The target was a DUF3081 domain-containing protein from Kangiella, possibly a single domain of it: MSTDIDIRQALRVFQIIVEQGERRGNRHYFKGIYATSGFDGYDVELTDEKVTLSIYFHSRFDLGYKNQLDKEAFLDRIAKIDALRKSKASE

The starting antibody Fv, with its heavy (H:) and light (L:) chains each numbered sequentially, was: VH: QVQLVQSGAEVKKPGSSVKVSCKASGYDFTMFSISWVRQAPGQGLEYLGIIRLIVGKSNYNEKFKGRVTITADKSTSTAYMELSSLRSEDTAVYYCAREGFGLLSGDEAFDVWGQGTMVTVSS VL: DVVMTQSPLSLPVTLGQPASISCRSSQSLVDSNGNTLLYWFQQRPGQSPRRLIYKASNRDSGVPDRFSGSGSGTDFTLKISRVEAEDVGVYYCMQGLQGQRTFGQGTKLEIK

The predicted pose of the binder on its target:
């Protein structure tokens, strides 16, 4: 498992959550992850309410977490959601 | 291969509107942005605006704010640029071009261009 | 707005000779990650623009190695080591740092 943030994967997952997820207030929810975007569309946020990934213009990001296990669980969830695109293609 | 194919040439009267389409293929349409640029005869390139499909937001050159609307239809992988209140100085070739992955700028900025759509505004 | 200024605006060149096009920005094009968001395009007569160089110095696939980009901060150069007949056209620089993209005026390269 990579210890680096795969920003392109995270952006694919953001798209999945917005397109397939349930709207909950100003956010979308899908399979354990909430997604939202800034008012002007220059930043996005993914969170499971323990870990928060913020992605900004020019590939900058911030990852807020308390411990390594929370971070790993979050990134594993992101990877699992991303994998649904491959599964859908085979249908 | 990545391709952007635009709608055909248009002849318009002043005061009317034009809507140019840009159909994308060969890549994940909603993962990239689409920008619009125009070029008046014998002139340089002028930026009109962008739609960032991952977040569904459009931004415009302030010169054209109020007259330009950029939209997209995900089901047909097609972006649109509409210019209203046309004037003779709006006569130009209009191009769409692919921009960066997601919100990002960088390697994909303007890497693929459409073939251009001539819009002629005359009485 | 970021102003992009090219020079020269007209560039007659003898076949086989080098050509150099300058582009200056009104502010630094370096982003917070250290990337320089300067791009070069070629527009041959009657064609759509084609990207040649991205992020100041990276040549696109299929672009001949006689093209090179250099520079940093606010001053940039596109060089063609040996001009060929197919290089005739207009060359534009563009900044990608600000959301509102801006282009240089263009440099028309002609064979004399």
């Amino acid at each position: 498992m990579s210890t680096d943030i795969d920003i392109r994967q995270a952006l694919r997952v953001f798209q999945i959550i917005v397109e397939q997820g349930e709207r909950r207030g100003n956010r979308h929810y899908f399979k354990g992850i909430y997604a939202t975007s800034g008012f002007d569309g220059y930043d996005v946020e993914l969170t499971d309410e323990k870990v928060t990934l913020s992605i900004y213009f020019h590939s900058r990001f911030d990852l807020g977490y308390k411990n390594q296990l929370d971070k790993e669980a979050f990134l594993d969830r992101i990877a699992k959601i991303d994998a649904l695109r491959k599964s859908k293609a085979s249908e | 291969q990545v391709q952007l194919v635009q709608s055909g040439a248009e002849v318009k009267k002043p005061g009317s509107s034009v809507k140019v389409s840009c159909k994308a293929s060969g890549y994940d349409f909603t993962m990239f942005s689409i920008s619009w640029v125009r070029q008046a005869p014998g002139q340089g390139l002028e930026y009109l605006g962008i739609i960032r499909l991952i977040v569904g937001k459009s931004n415009y050159n302030e010169k054209f704010k109020g007259r330009v609307t950029i939209t997209a239809d995900k089901s047909t992988s097609t972006a649109y640029m509409e210019l209203s209140s046309l004037r003779s100085e709006d006569t130009a070739v209009y191009y769409c071009a692919r921009e960066g992955f997601g919100l990002l700028s960088g390697d994909e900025a303007f890497d693929v261009w459409g073939q251009g759509t001539m819009v002629t505004v005359s009485s | 707005d970021v102003v992009m200024t090219q020079s020269p605006l007209s560039l007659p060149v003898t076949l086989g000779q080098p050509a150099s096009i300058s582009c200056r920005s009104s502010q630094s094009l370096v982003d917070s990650n250290g990337n320089t968001l300067l791009y070069w395009f070629q527009q041959r007569p009657g064609q759509s623009p084609r990207r040649l160089i991205y992020k100041a110095s990276n040549r696109d696939s299929g672009v001949p190695d006689r093209f090179s980009g250099s520079g940093s901060g606010t001053d940039f150069t596109l060089k063609i080591s040996r001009v060929e007949a197919e290089d005739v056209g207009v060359y534009y620089c563009m900044q990608g740092l600000q959301g509102q993209r801006t282009f240089g005026q263009g440099t028309k390269l002609e064979i004399k």

All structures and outcomes here came from computational prediction and scoring of the interface, and none was confirmed by experiment.

Round 1 introduced H:M31E and L:N33Y, and the pair was predicted to destabilize the complex. In CDR-H1, H:M31 had rested against the target's helical L11, R12 and Q15, while L:N33 had hydrogen-bonded to the backbone of the target's H58. A carboxylate may have suited that partly nonpolar helix surface poorly, but the variant could not be placed reliably. The starting design remained the reference, the best so far.

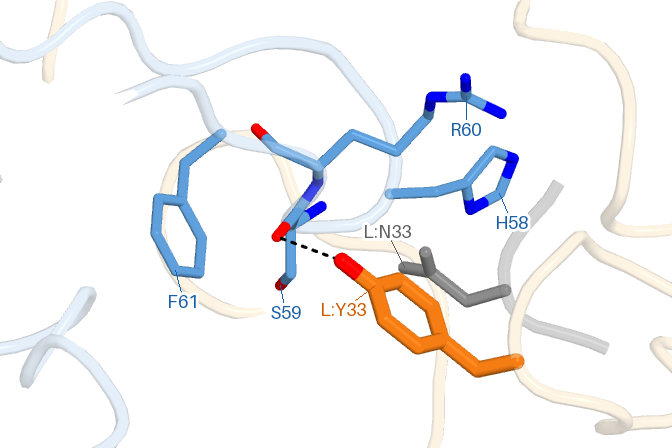
L:N33Y is shown with the old side chain in gray, the new one in orange, and target residues H58, S59, R60 and F61 in blue. Throughout, dashed lines are the polar contacts of just the one model drawn; a bond that most other predictions lack is treated as absent in the text.

Round 2 combined H:L103V, H:S105N and L:G96R, and was inferior by the score. In CDR-H3, H:L103 had lain against the target's D43 and V44, and H:S105 against its F57, while L:G96 had grazed its H58. The new binding geometry was too uncertain to show which mutation was responsible.

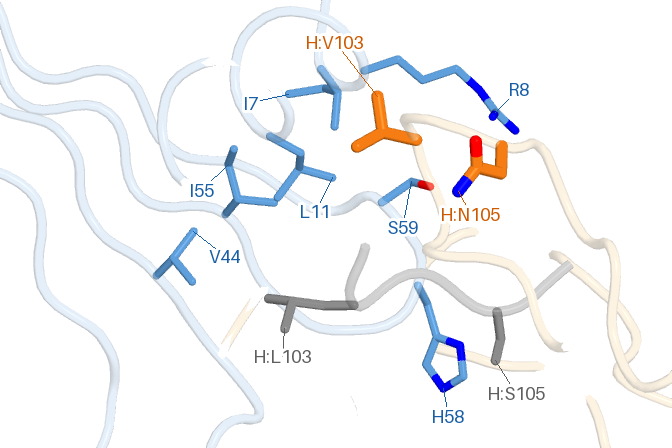
H:L103V and H:S105N are laid onto the earlier pose, near target residues L11, V44, I55 and H58.

In round 3, H:S33N, H:G106A and L:Q100P were computed to be about neutral. None of these positions touched the target consistently, before or after. Elsewhere, H:L103 gained the target's I55, Y56 and F57, while H:V55 and H:L104 gave up some packing. These shifts may have cancelled, and the reference stood.

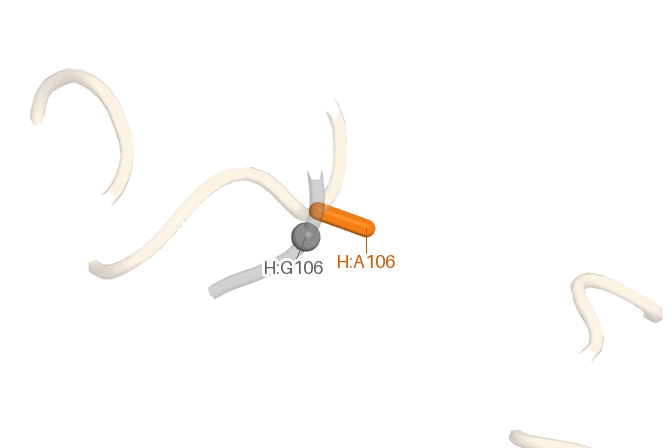
H:G106A is shown, with no target residue close enough to draw.

Round 4 brought H:L103F and L:G99K, which were predicted to stabilize the complex greatly. The phenylalanine kept the leucine's contacts with the target's D43 and V44 and also reached L11, Y42, I55, Y56 and F57. In CDR-L3, where glycine had only brushed the target's Y42, lysine lay along Y42 and F57 and formed a salt bridge with D40. Nonpolar burial and charge pairing could both have helped, though their shares could not be separated. This design became the reference.

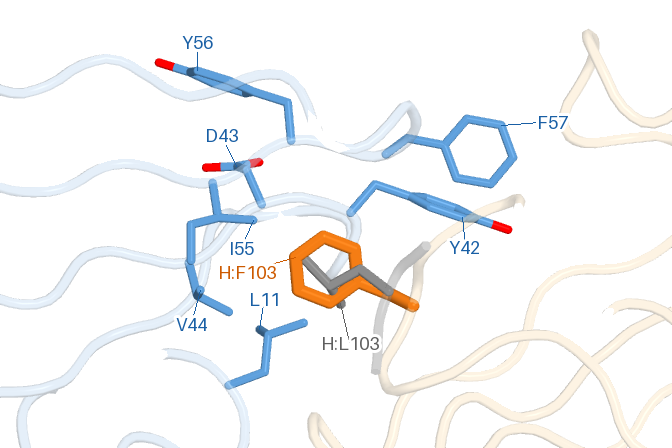
H:L103F is shown among target residues L11, Y42, D43, V44, I55, Y56 and F57.

Round 5 tried H:T30N, H:F101M and H:E108D, a set computed to be unfavorable. H:N30 lost the threonine's hydrogen bonds to the target's Q15 and E19, and H:M101 still met the target's R8 but no longer L11. The shorter H:D108 preserved the salt bridge to R8, though H:S105 lost its backbone hydrogen bond with the target's F57. A looser hold on the helix probably contributed.

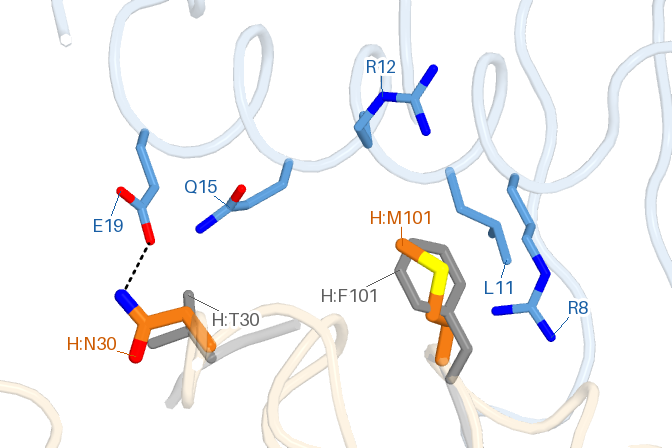
H:F101M and H:T30N appear beside target residues R8, L11, R12, Q15 and E19.

With H:K57G, H:S105F and L:R101W, round 6 was far inferior by the score. Glycine removed the hydrogen bond from H:K57 to the backbone of the target's F39. H:F105 leaned on the target's S59, abandoning the serine's packing and backbone bond with F57, perhaps for lack of room. L:W101 settled against F57, which the arginine had hardly reached, but neither that nor new salt bridges elsewhere compensated.

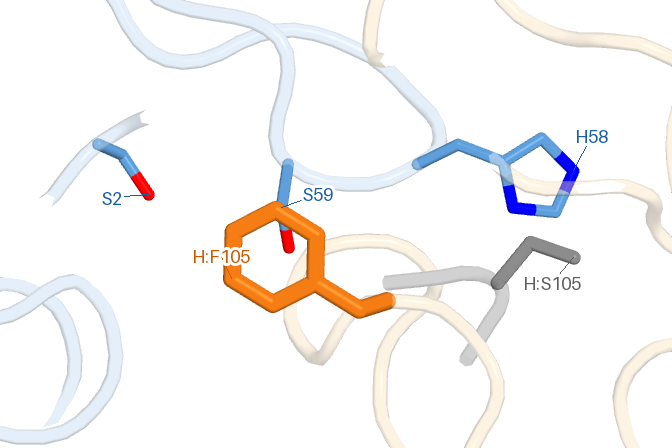
H:S105F is shown near target residues S2, H58 and S59, with the old binder laid onto the new pose.

Round 7 made L:L37S and L:L97M, and the score was essentially unchanged. Both leucine and serine at L:37 only skimmed the target's H58. L:M97 lost the leucine's packing on that histidine but kept the hydrogen bond to it, which came from the binder's backbone and so needed no particular side chain. Neither mutation was kept.

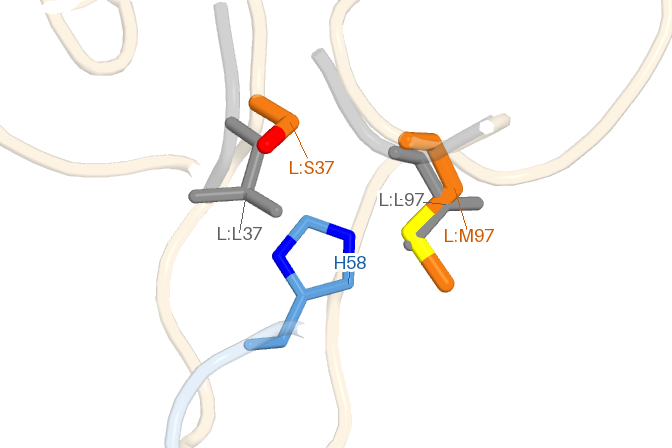
L:L97M and L:L37S are drawn with the target's H58.

In round 8, H:R52I, H:F103G and L:K99L were predicted to destabilize the complex severely. H:R52 had hydrogen-bonded to the target's Y42 and the backbone of D40 and G41, whereas isoleucine simply lay against Y42 and F57. H:G103 surrendered nearly all the phenylalanine's contacts, L:L99 lost the salt bridge to the target's D40, and the binder shifted. With so much removed around one target loop, no single loss could be blamed.

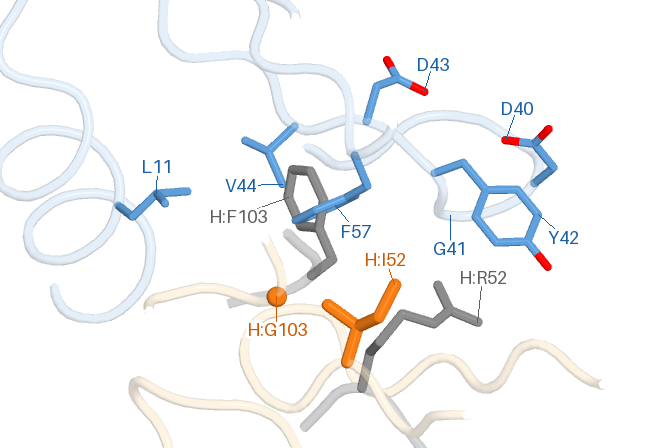
H:F103G and H:R52I appear with target residues L11, D40 through V44, and F57.

Round 9 paired H:M31N with H:E108W and was computed to be highly unfavorable. The methionine had covered the target's L11, R12 and Q15, and the glutamate had paired with its R8. No dependable pose emerged, so the cost of losing nonpolar cover and a complementary charge on this helix could only be inferred.

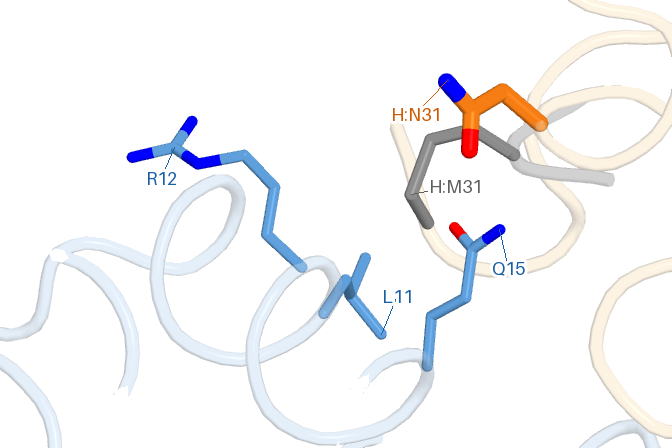
H:M31N is shown beside target residues L11, R12 and Q15.

Round 10 tested H:I50D, L:L97P and L:K99G, and by the score the variant was much inferior. H:I50 had lightly touched the target's Y42, L:L97 had held its H58, and L:K99 had engaged its D40, Y42 and F57. The new arrangement was uncertain. Plausibly, proline and glycine reshaped CDR-L3, or adding an acid while removing a base clashed with the acidic target loop.

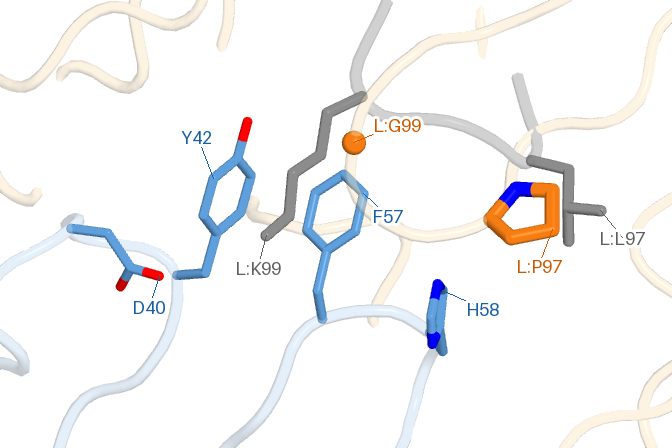
L:L97P and L:K99G are drawn with target residues D40, Y42, F57 and H58.

Round 11 introduced H:R52I, H:N59Y and H:F103S, and a large destabilization was predicted. H:I52 and H:Y59 both stayed against the target's Y42, although the arginine's hydrogen bonds were gone. H:S103 made only glancing contact with the target's Y56 through S59, and H:S105 let go of F57. As in round 8, the residue at H:103 no longer covered the target's L11 and Y42, a possible common cause, though both rounds also shared H:R52I.

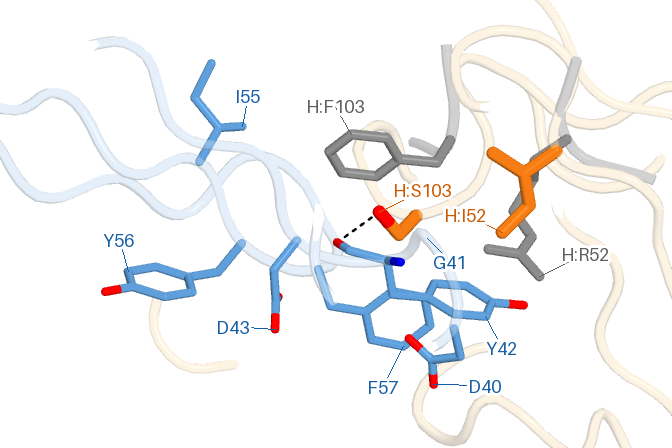
H:F103S and H:R52I appear among target residues D40 through D43 and I55 through F57.

In round 12, H:M31Q and H:R52W were computed to be strongly unfavorable. Glutamine retained the target's R12 but lost L11 and Q15. Tryptophan exchanged the arginine's hydrogen bonds for contact with the target's aromatic Y42 and F57, while H:S105 came away from F57. The bulky ring may have crowded CDR-H3, but its effect was not isolated.

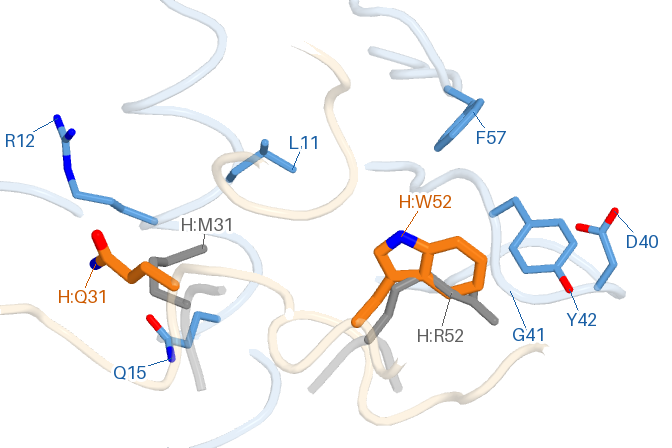
H:R52W and H:M31Q are shown with target residues including L11, R12, Q15, Y42 and F57.

Round 13 combined H:F101S, H:F103L and L:K99G, and proved far inferior by the score. It undid both round 4 mutations, which had reached the target's Y42 and F57, and removed the H:F101 ring that had lain on its R8 and L11. Lost nonpolar surface and charge pairing were likely costs, but the modelled pose was too doubtful to confirm this.

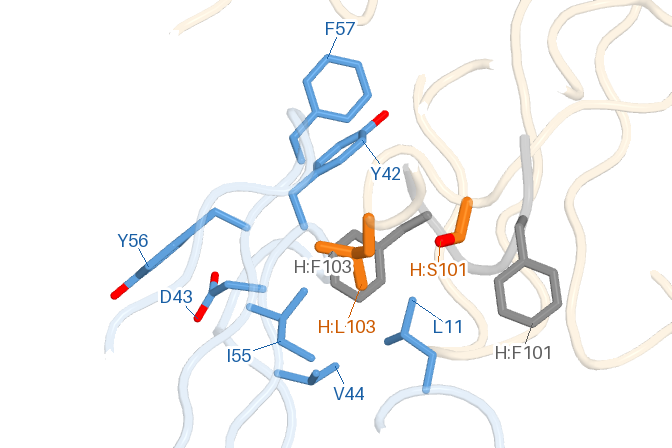
H:F103L and H:F101S are laid onto the earlier pose, near target residues L11, Y42, V44 and F57.

Round 14 brought H:R52I, H:V55T and L:L37Y, which together were predicted to stabilize the complex. H:I52 gave up the arginine's hydrogen bonds and sat against the target's G41 and Y42. H:T55, shaped much like valine, kept its contacts with the target's F14, S37 and G41 and added a hydrogen bond to the G41 backbone. L:Y37 rested on the target's H58, which leucine had scarcely reached.

Nearby, H:K57 and H:N59 gained hydrogen bonds to the target backbone at G38 and D40, so CDR-H2 seemed to satisfy that loop another way. Evidently neither the arginine nor the H:S105 backbone bond, also lost here, was indispensable. All three mutations entered the reference.

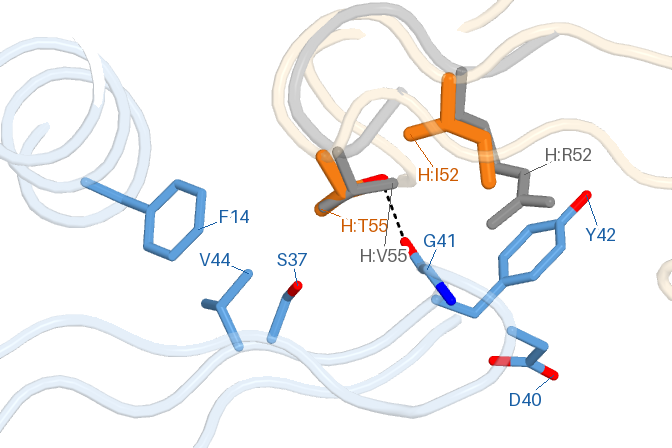
H:V55T and H:R52I appear with target residues F14, S37, D40, G41, Y42 and V44.

In round 15, H:M31L and H:F103P were computed to make little difference. Leucine kept the target's R12 and Q15 but not L11. Proline held the target's L11 and Y42 while losing the strand contacts. The contacts did not fully explain this tolerance, but they suggested that nonpolar cover of L11 and Y42 mattered more than the phenylalanine's full reach. The reference was unchanged.

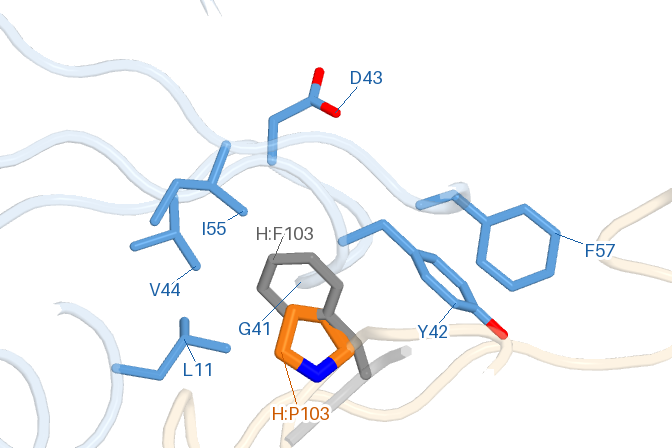
H:F103P is shown among target residues L11, G41 through V44, I55 and F57.

Round 16 tried H:F101I, H:E108L and L:S32R, and the result was inferior by the score. H:I101 touched the target's R8 but lost L11 and R12, and H:L108 forfeited the salt bridge to R8. Where serine had lightly met the target's R60, L:R32 brought a second positive charge close. Thinner packing and poorer charge matching probably both played a part.

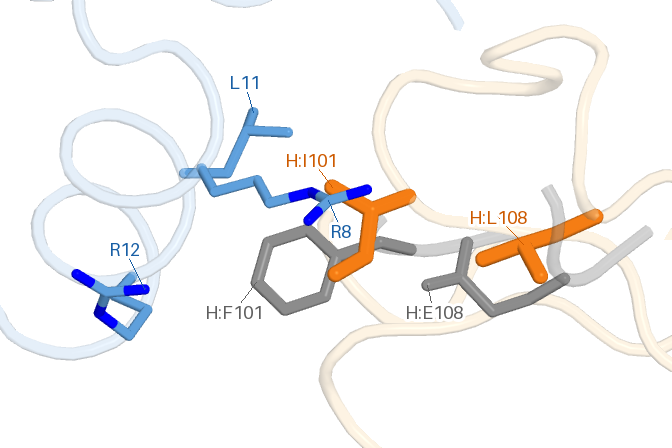
H:F101I and H:E108L are drawn beside target residues R8, L11 and R12.

Round 17 made H:T30S, H:F32Y and H:E99S, and was superior by the score. H:T30 had by then been hydrogen-bonding only to the target's Q15, whereas serine bonded to both Q15 and E19, and H:D28 also gained a bond to Q15. H:Y32 newly grazed the target's R8, and H:99 had no steady contact in either form. The richer polar network on the helix may have outweighed some packing lost by H:I54 and H:L104. All three mutations were kept.

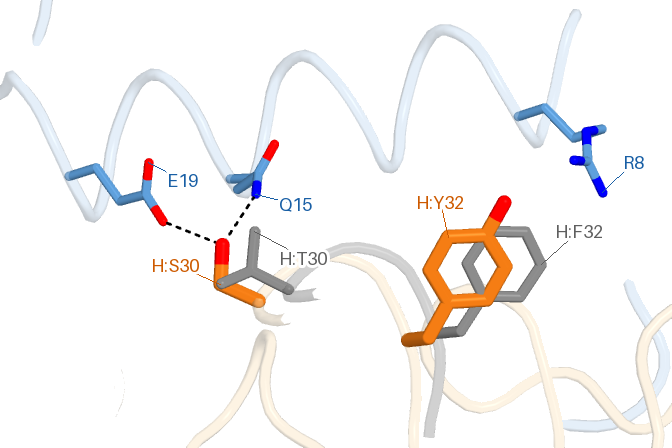
H:T30S and H:F32Y appear with target residues R8, Q15 and E19.

That design was the best overall, far superior to the start by the score and with a confidently predicted interface. It carried H:T30S, H:F32Y, H:R52I, H:V55T, H:E99S, H:L103F, L:L37Y and L:G99K, and its sequence was: VH: QVQLVQSGAEVKKPGSSVKVSCKASGYDFSMYSISWVRQAPGQGLEYLGIIILITGKSNYNEKFKGRVTITADKSTSTAYMELSSLRSEDTAVYYCARSGFGFLSGDEAFDVWGQGTMVTVSS VL: DVVMTQSPLSLPVTLGQPASISCRSSQSLVDSNGNTYLYWFQQRPGQSPRRLIYKASNRDSGVPDRFSGSGSGTDFTLKISRVEAEDVGVYYCMQGLQKQRTFGQGTKLEIK

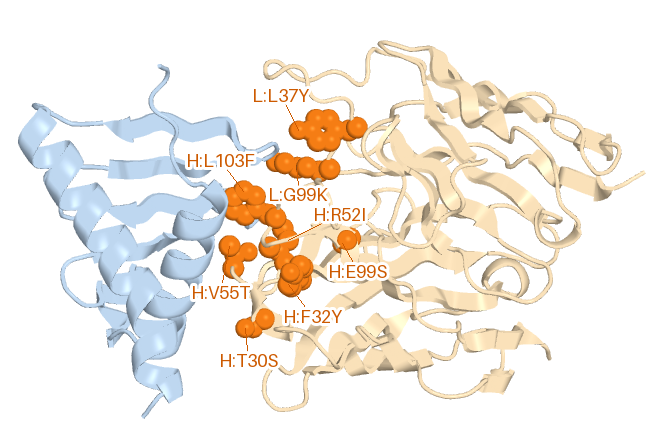
The whole final complex is shown with the target in pale blue, the binder in pale orange, and side chains that differ from the start as orange spheres.

What, then, did this target want? Mutations always came in groups, so each preference was an inference. At the center, the predictions favored a nonpolar residue at H:103 covering the target's L11 and Y42, with phenylalanine reaching furthest and proline tolerated. Along the target helix, they favored methionine or leucine at H:31, phenylalanine at H:101, an acid at H:108 facing R8, and a small hydroxyl residue at H:30 facing Q15 and E19.

Around the target's D40 to Y42 loop, they favored lysine at L:99 for charge pairing, with hydrogen bonds from CDR-H2 to the target backbone, supplied by H:R52 or, alongside H:I52, by H:T55 and H:N59. Near the target's F57 and H58, they favored a small H:S105, an aromatic L:Y37 and the backbone bond from L:L97.

The combinations they disfavored included those with glycine or serine at H:103, polar residues at H:31, bulky rings at H:52 or H:105, a positive charge beside the target's R60, or no charged partner for its R8 or D40.